# Designing a minibinder against a Nocardia DUF4254 protein

The target is a DUF4254 domain-containing protein from Nocardia, and the sequence used here may represent a single domain of it. Its binding site is mostly helical, with a nonpolar patch of leucines, alanines and a proline flanked by arginines.

Target sequence: MTKTRIAGMHATRTDIEAGAVLPTSLELLRAVRGHSVDAAGGPLARLVSSYALRLAELHATDISKMAYTDIRPSCDNILDRLETLLTAALPHLPAEDIRAIGRTIERIARASVELHRALRHLGGADDRVRLMCRQTAALADHYTDLTRPAALRQPWLPRA

Starting binder: MEEEEEEEEERRRKRRYLRRAIRRLRRQLKRIPRLPKEERYEKLDEITDMVLKISPEAEPLGDEELMEMLDKVAVQIAKTWNRL

The two are predicted to dock like this:
Amino acid sequence: MTKTRIAGMHATRTDIEAGAVLPTSLELLRAVRGHSVDAAGGPLARLVSSYALRLAELHATDISKMAYTDIRPSCDNILDRLETLLTAALPHLPAEDIRAIGRTIERIARASVELHRALRHLGGADDRVRLMCRQTAALADHYTDLTRPAALRQPWLPRA
Amino acid sequence: MEEEEEEEEERRRKRRYLRRAIRRLRRQLKRIPRLPKEERYEKLDEITDMVLKISPEAEPLGDEELMEMLDKVAVQIAKTWNRL
């Protein structure tokens, strides 16, 4: 039996969760690279991850091209569709939190695309690639904090 | 007789096929509340898998209406999930 007032203190049992509905940062990163989403994510997490992949595809074409076509309207369309899904999935979250989650998912998708390309061109030992890895990890941590139920709301806790 | 004409007809055929597939998914989704409770999750999961298989085939067609149909199914999946 773990004693020490588990570091999470009483919050761990109420983690019910945005996490169960939303993909983990790891699931997102795997999805944007084209890997199968882990079954642990369930239906909604896989759907959300599919929008992340779509955003990654848009950013991949933007980085690789000489075309002057602006991808922003297409990205905004995907974000609007993702936010509609998230609103339906998490009806208790404020619209500003839904938008923040969507924007962070896009940042992760873009960062993953940029990192993958840099890896191909520069190699894993390159200092610029290592910096991009750290930046991508920081975005993943931010997403995890943003989607943690304790960060967004405590569904139960009585307001004293 | 050009290759472009054959490709365009193939795209139209694929568009019709996908539209029918999406309508079938919508109907299946509406019937989930009629299923035994223990079967609902698995059926929802199957429908989600089909949406995920259809999406990459639909996206390159550039058909906004088709994508709206898929989005509506995804939203209904979310609403159905919340009622399981």

The binder has 84 residues and meets the site with its second and third helices. All structures and binding outcomes here come from computation, and none has been measured. Each trial makes one mutation in the template, meaning the best design so far, and is judged against it.

## Along the binder's second helix

What follows from changing the binder's proline 56 to arginine? Predicted affinity rises, and this design becomes the template. Neither side chain holds a steady contact with the target. Nearby, the target's Arg54 swaps its salt bridge from the binder's Glu59 to the binder's Asp71, and Glu59 ends up near the target's like-charged Glu57. These contacts do not readily explain the gain, although removing a proline may let the helix settle differently.

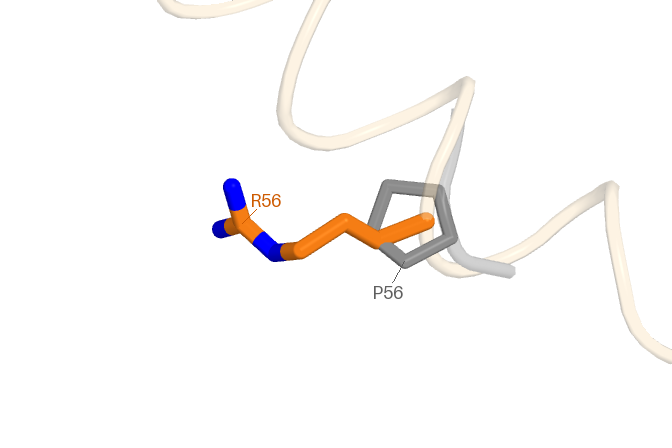
Proline 56 to arginine, with the old binder laid onto the new pose and no target residue near enough to draw; close-ups show old side chains in gray, new ones in orange and target residues in blue. Each close-up shows one of several predicted models, with close polar atoms joined by dashes; the text counts only contacts that most of the models share.

How does the binder respond to mutating threonine 48 to leucine? Predicted affinity falls sharply, and the mutation is dropped. Thr48 rests against the target's Pro43 and Leu47, whereas with leucine the model cannot place the binder reliably. A nonpolar side chain might seem suited to these neighbors, but the space is probably too tight for a larger one.

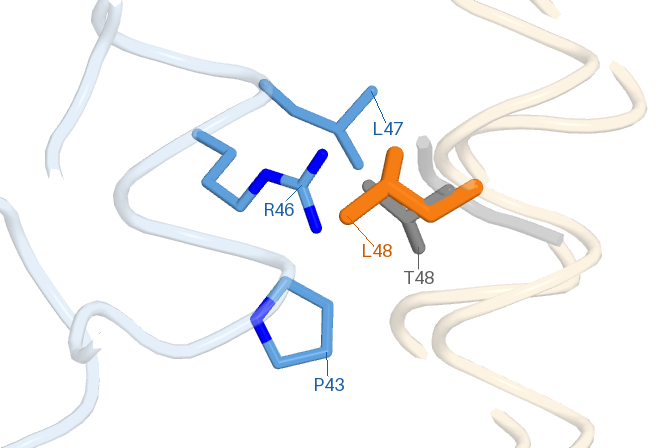
Threonine 48 to leucine, with the target's Pro43, Arg46 and Leu47.

Does changing glutamate 42 to isoleucine make a difference? Predicted affinity is essentially unchanged, so the template stays. Binder position 42 has no lasting contact with the target in either form, which probably leaves little to gain or lose by trading a charge for a nonpolar group.

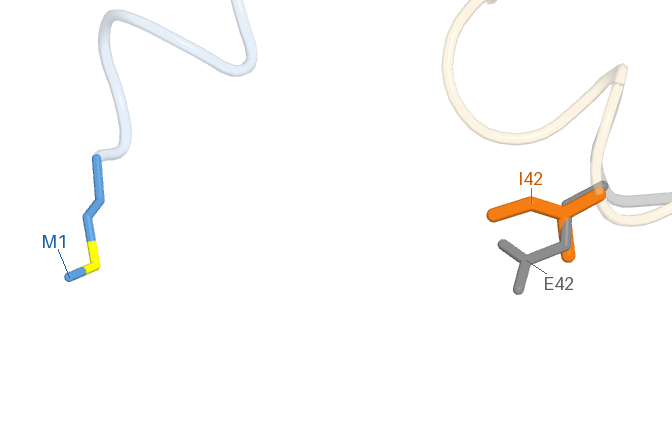
Glutamate 42 to isoleucine, with the target's Met1.

## The edges of the site and its arginines

What is the effect of mutating the binder's asparagine 82 to lysine? The design is less likely to bind, by the model, and Asn82 is kept. Its amide hydrogen-bonds to the backbone of the target's Ala88 and Ala89, while lysine only leans on Ala89 and Pro91. The short amide appears well matched to backbone groups at the end of a target helix, and packing does not seem to replace those bonds.

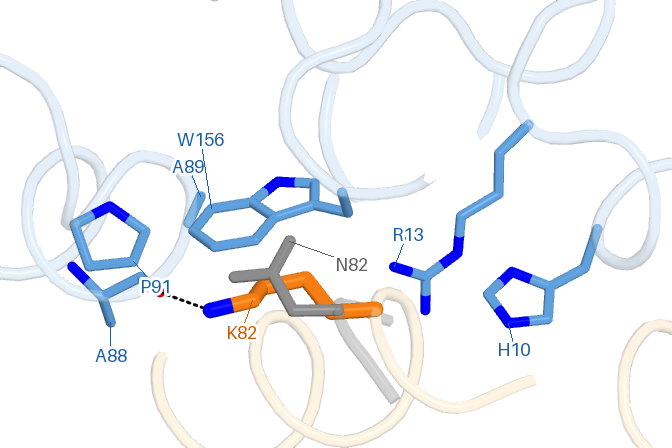
Asparagine 82 to lysine, with target residues including Ala88, Ala89 and Pro91.

How does tyrosine 41 to asparagine fare? Predicted affinity is lower, and the template stands. The binder's Tyr41 lies against the target's Pro43, a favorable pairing of rings, but asparagine makes no steady contact. The binder's own Leu44 now meets Pro43, apparently without making up for the aromatic surface. The salt bridge with the target's Arg54 also passes from the binder's Asp71 back to Glu59.

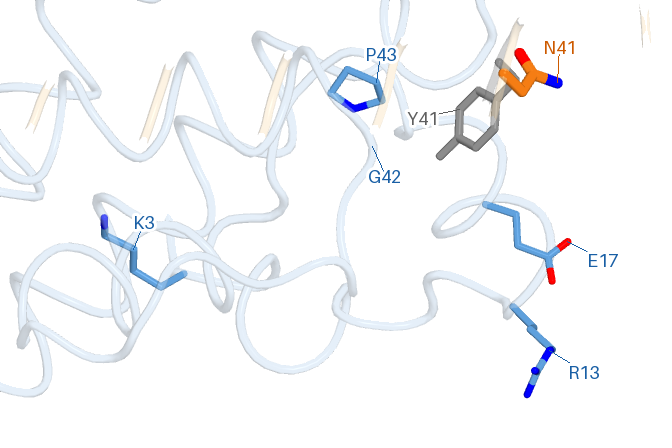
Tyrosine 41 to asparagine, with target residues including Gly42 and Pro43.

What happens on changing aspartate 71 to proline, in the third helix? Predicted affinity holds about level, and the mutation is not adopted. The binder's Asp71 hydrogen-bonds to the target's Tyr51 and forms salt bridges with Arg54 and Arg81. Proline retains only packing against Arg81. Compensation may come from the binder's Glu59, which pairs with Arg54, and its Tyr41, which reaches the target's Ile16. Even an extensive polar network can thus be dispensable in the model.

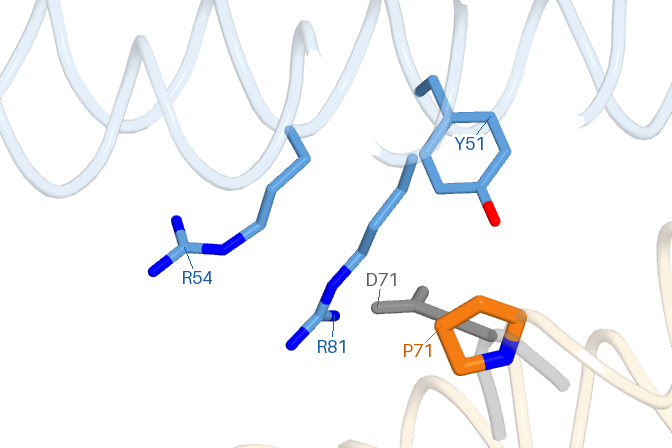
Aspartate 71 to proline, with the target's Tyr51, Arg54 and Arg81.

And what of aspartate 49 to alanine? The design is about as likely to bind, by the model, so the template is retained. The binder's Asp49 forms a salt bridge with the target's Arg46, which alanine only grazes. Elsewhere, the binder's Arg56 pairs with the target's Glu57, and its Glu59 takes over Arg54 from Asp71. Those shifts may offset the loss, or the original bridge may be worth little when water competes for both charges.

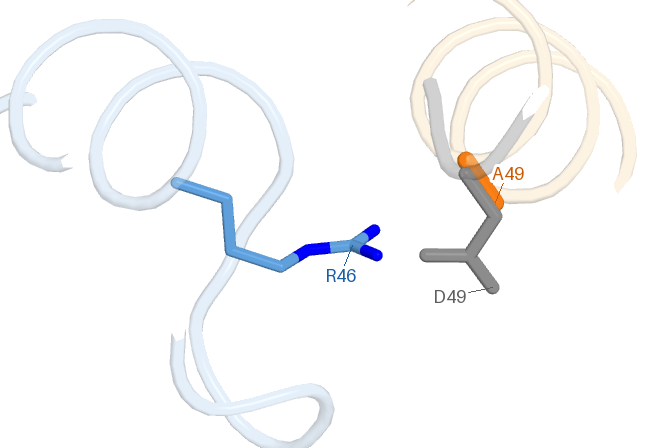
Aspartate 49 to alanine, with the target's Arg46.

## The leucine patch and its surroundings

Where does mutating the binder's isoleucine 77 to alanine lead? Predicted affinity barely moves, and Ile77 stays. Isoleucine presses against the target's Leu47, while alanine just brushes Leu44 and Leu47. The binder's Val51 gains contact with Leu47 and may cover the surface left open.

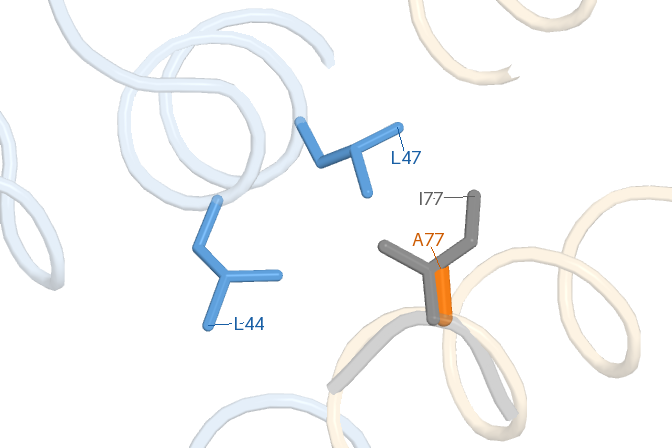
Isoleucine 77 to alanine, with the target's Leu44 and Leu47.

What about isoleucine 77 to tyrosine? Again predicted affinity is similar, and the template is unchanged. The ring lies on the target's Leu44 and Leu47. Around it, the binder's Val51 gains contact with Leu47, Ala74 and Leu52 lose theirs, and Leu52 reaches the target's Val37. The position seems to accept a range of sizes, with packing redistributed for no net benefit.

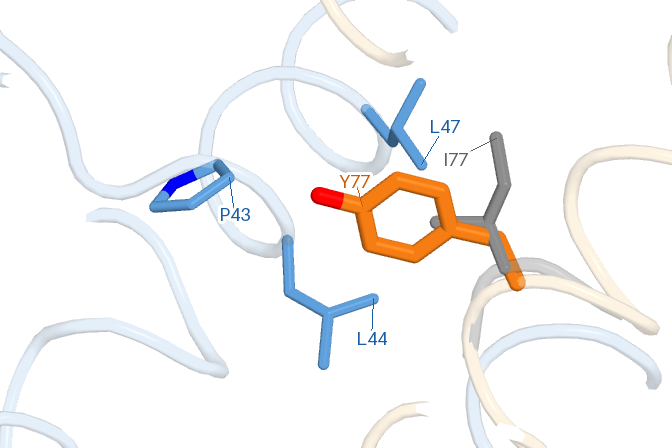
Isoleucine 77 to tyrosine, with the target's Pro43, Leu44 and Leu47.

How does the model treat threonine 48 to methionine? Predicted affinity is far lower, and Thr48 is kept. As with leucine, no dependable pose emerges to replace the threonine's fit against the target's Pro43 and Leu47. Methionine is flexible, so its similar result suggests a shortage of room, though both mutations also remove a hydroxyl and neither separates that loss from size.

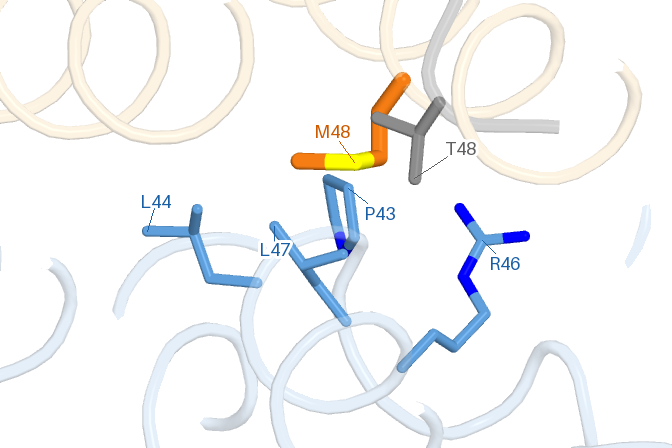
Threonine 48 to methionine, with the target's Pro43, Leu44, Arg46 and Leu47.

What does methionine 67 to tryptophan do? It leaves predicted affinity roughly where it was and is not carried forward. The binder's Met67 only skims the target's Arg54 and Arg81, whereas tryptophan packs against Arg54. Aromatic rings often pair well with arginine, but this added contact brings no evident gain.

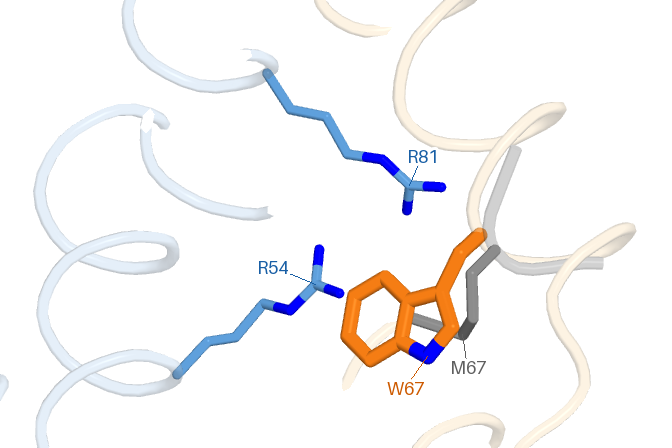
Methionine 67 to tryptophan, with the target's Arg54 and Arg81.

What comes of changing lysine 79 to proline? The binder is much less likely to bind, by the model, and the mutation is discarded. Lys79 hardly reaches the target's Ala88; proline packs against it, but the pose shifts. The binder's Ala74, Ala78 and Trp81 lose their respective contacts with the target's Leu47, Ala88 and Leu44, and Trp81 moves toward the target's Asp15 and Gly19. Proline lacks the backbone hydrogen that a helix needs, so it probably distorts the segment presenting these side chains.

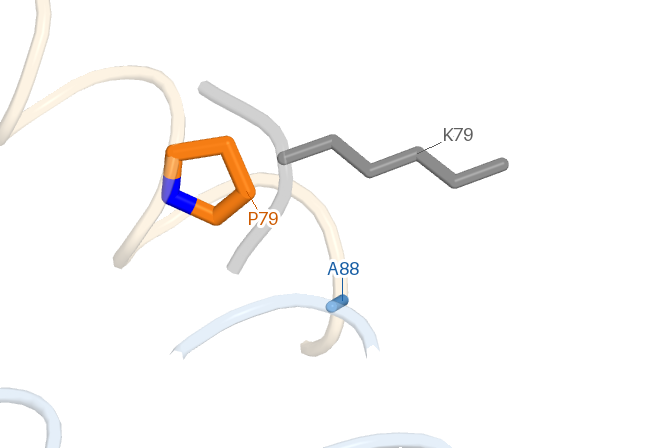
Lysine 79 to proline, with the target's Ala88.

How does isoleucine 77 to glutamine compare with the template? Predicted affinity falls steeply, so Ile77 remains. Glutamine makes only glancing contact with the target's Pro43 and Leu47, and the binder's Leu52 leaves Leu47. Lost packing alone is an unlikely cause, since alanine is tolerated here. More plausibly, a polar amide is costly beside this nonpolar patch, whereas tyrosine can offer it a ring despite carrying a hydroxyl.

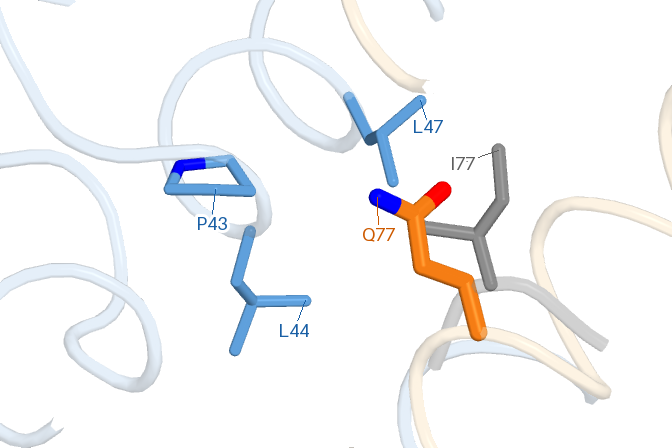
Isoleucine 77 to glutamine, with the target's Pro43, Leu44 and Leu47.

What is the result of alanine 74 to valine? Predicted affinity is lower, and the template stays. The binder's Ala74 sits on the target's Leu47, and valine touches both Leu47 and Leu85. However, the binder's Val75 loses the target's Thr84, and Asp71 cedes Arg54 to Glu59. The branched side chain may nudge the helix away from its best fit, and valine is also a poorer helix former than alanine.

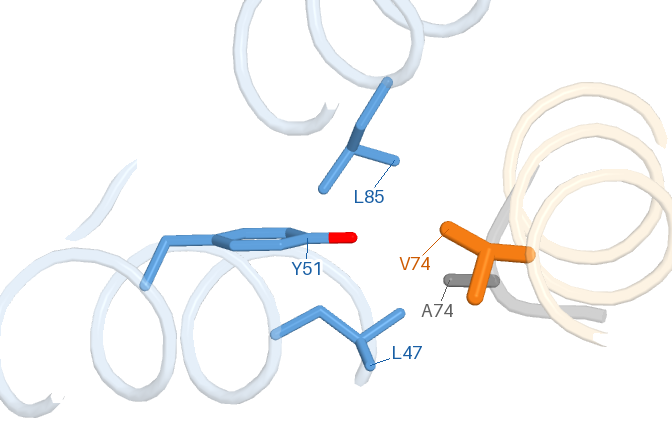
Alanine 74 to valine, with the target's Leu47, Tyr51 and Leu85.

Does the prediction change with leucine 52 to phenylalanine? Yes, predicted affinity falls, and Leu52 is retained. In the template this binder residue packs against the target's Leu47, while phenylalanine spreads across Arg46, Leu47 and Ser50. The contacts give no clear reason for the decline, though a rigid ring may fit this partly polar surface less comfortably.

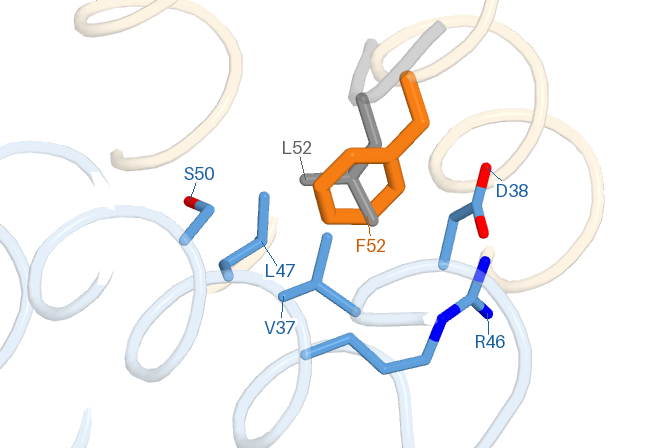
Leucine 52 to phenylalanine, with target residues including Arg46, Leu47 and Ser50.

## From the target's Arg54 to Ala88

What happens when the binder's glutamate 59 is mutated to isoleucine? Predicted affinity is higher, and this design, which still carries Arg56, becomes the template. Glu59 lies close to the target's Glu57, where like charges repel. Isoleucine removes that charge and packs against the target's Arg54, whose long side chain offers some nonpolar surface. The binder's Arg56 now rests on the target's Leu53 and forms a salt bridge with Glu57. Relieved repulsion and the new contacts probably both contribute.

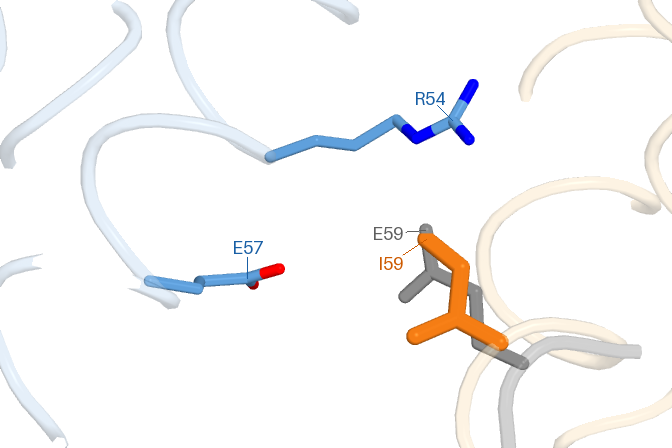
Glutamate 59 to isoleucine, with the target's Arg54 and Glu57.

How does valine 75 to alanine affect the design? It is less likely to bind, by the model, and Val75 is kept. The binder's valine packs against the target's Thr84, while alanine gives up that contact and only brushes Leu85 and Ala88. A lone methyl group seems too short to span the gap.

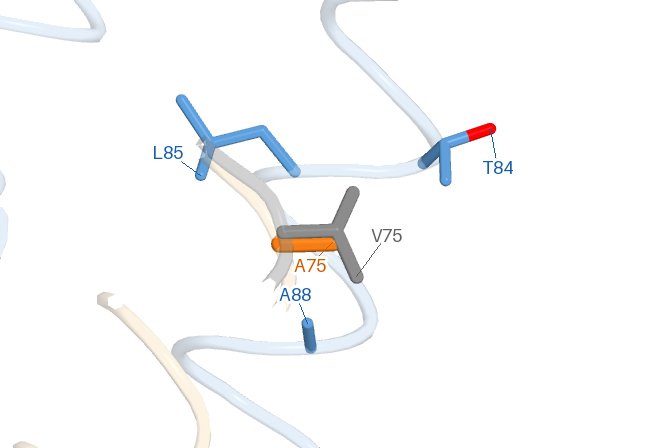
Valine 75 to alanine, with the target's Thr84, Leu85 and Ala88.

What does the model make of alanine 78 to leucine? Predicted affinity is much lower, and the template stands. The binder's Ala78 nestles among the target's Leu44, Ala88 and Ala89. Leucine instead meets Pro43, Leu44, Leu47 and Leu85, while the binder's Tyr41, Leu52 and Arg56 lose their packing on the target's Pro43, Leu47 and Leu53, respectively. The extra bulk probably acts as a wedge, gaining local contact at the expense of the second helix.

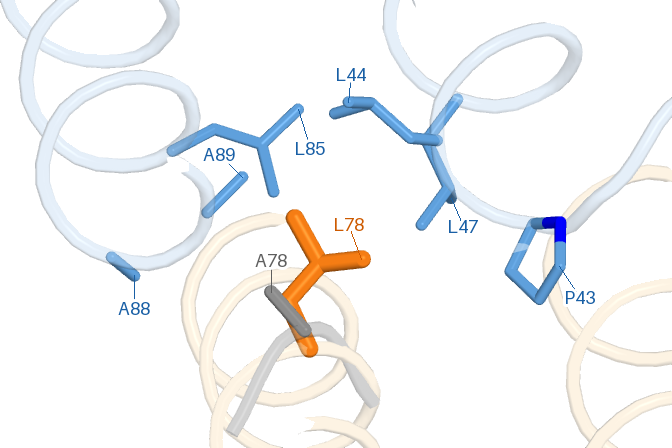
Alanine 78 to leucine, with the target's Pro43, Leu44, Leu47, Leu85, Ala88 and Ala89.

## The assembled interface

The best design overall combines proline 56 to arginine with glutamate 59 to isoleucine. Its predicted affinity is higher than the starting binder's, and its interface is modelled with confidence.

Final binder: MEEEEEEEEERRRKRRYLRRAIRRLRRQLKRIPRLPKEERYEKLDEITDMVLKISREAIPLGDEELMEMLDKVAVQIAKTWNRL

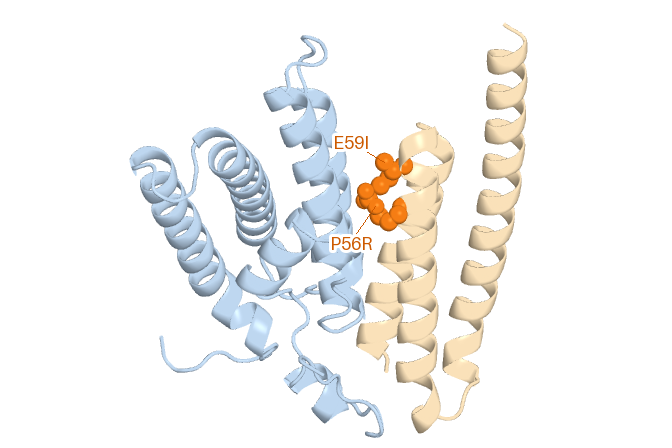
The whole final complex, with the target in pale blue, the binder in pale orange and side chains that differ from the start as orange spheres.

## What this target wants

The predictions favor a close fit over the target's Pro43, Leu44, Leu47 and Ala88, with small binder side chains at Thr48, Ala74 and Ala78. Around these, they favor an aromatic ring at binder position 41, leucine at 52, valine at 75 and a backbone-bonding asparagine at 82. Binder position 77 accepts small or large side chains that present nonpolar surface. The binder's Trp81 also covers the patch, but is not tested.

Near the target's Arg54 and Glu57, the predictions favor arginine at binder position 56 and a nonpolar residue at 59. The salt bridges from the binder's Asp49 and Asp71 appear individually dispensable. The changes to avoid, by the model, are added bulk at binder positions 48, 52, 74 and 78, a polar amide at 77 and a proline at 79.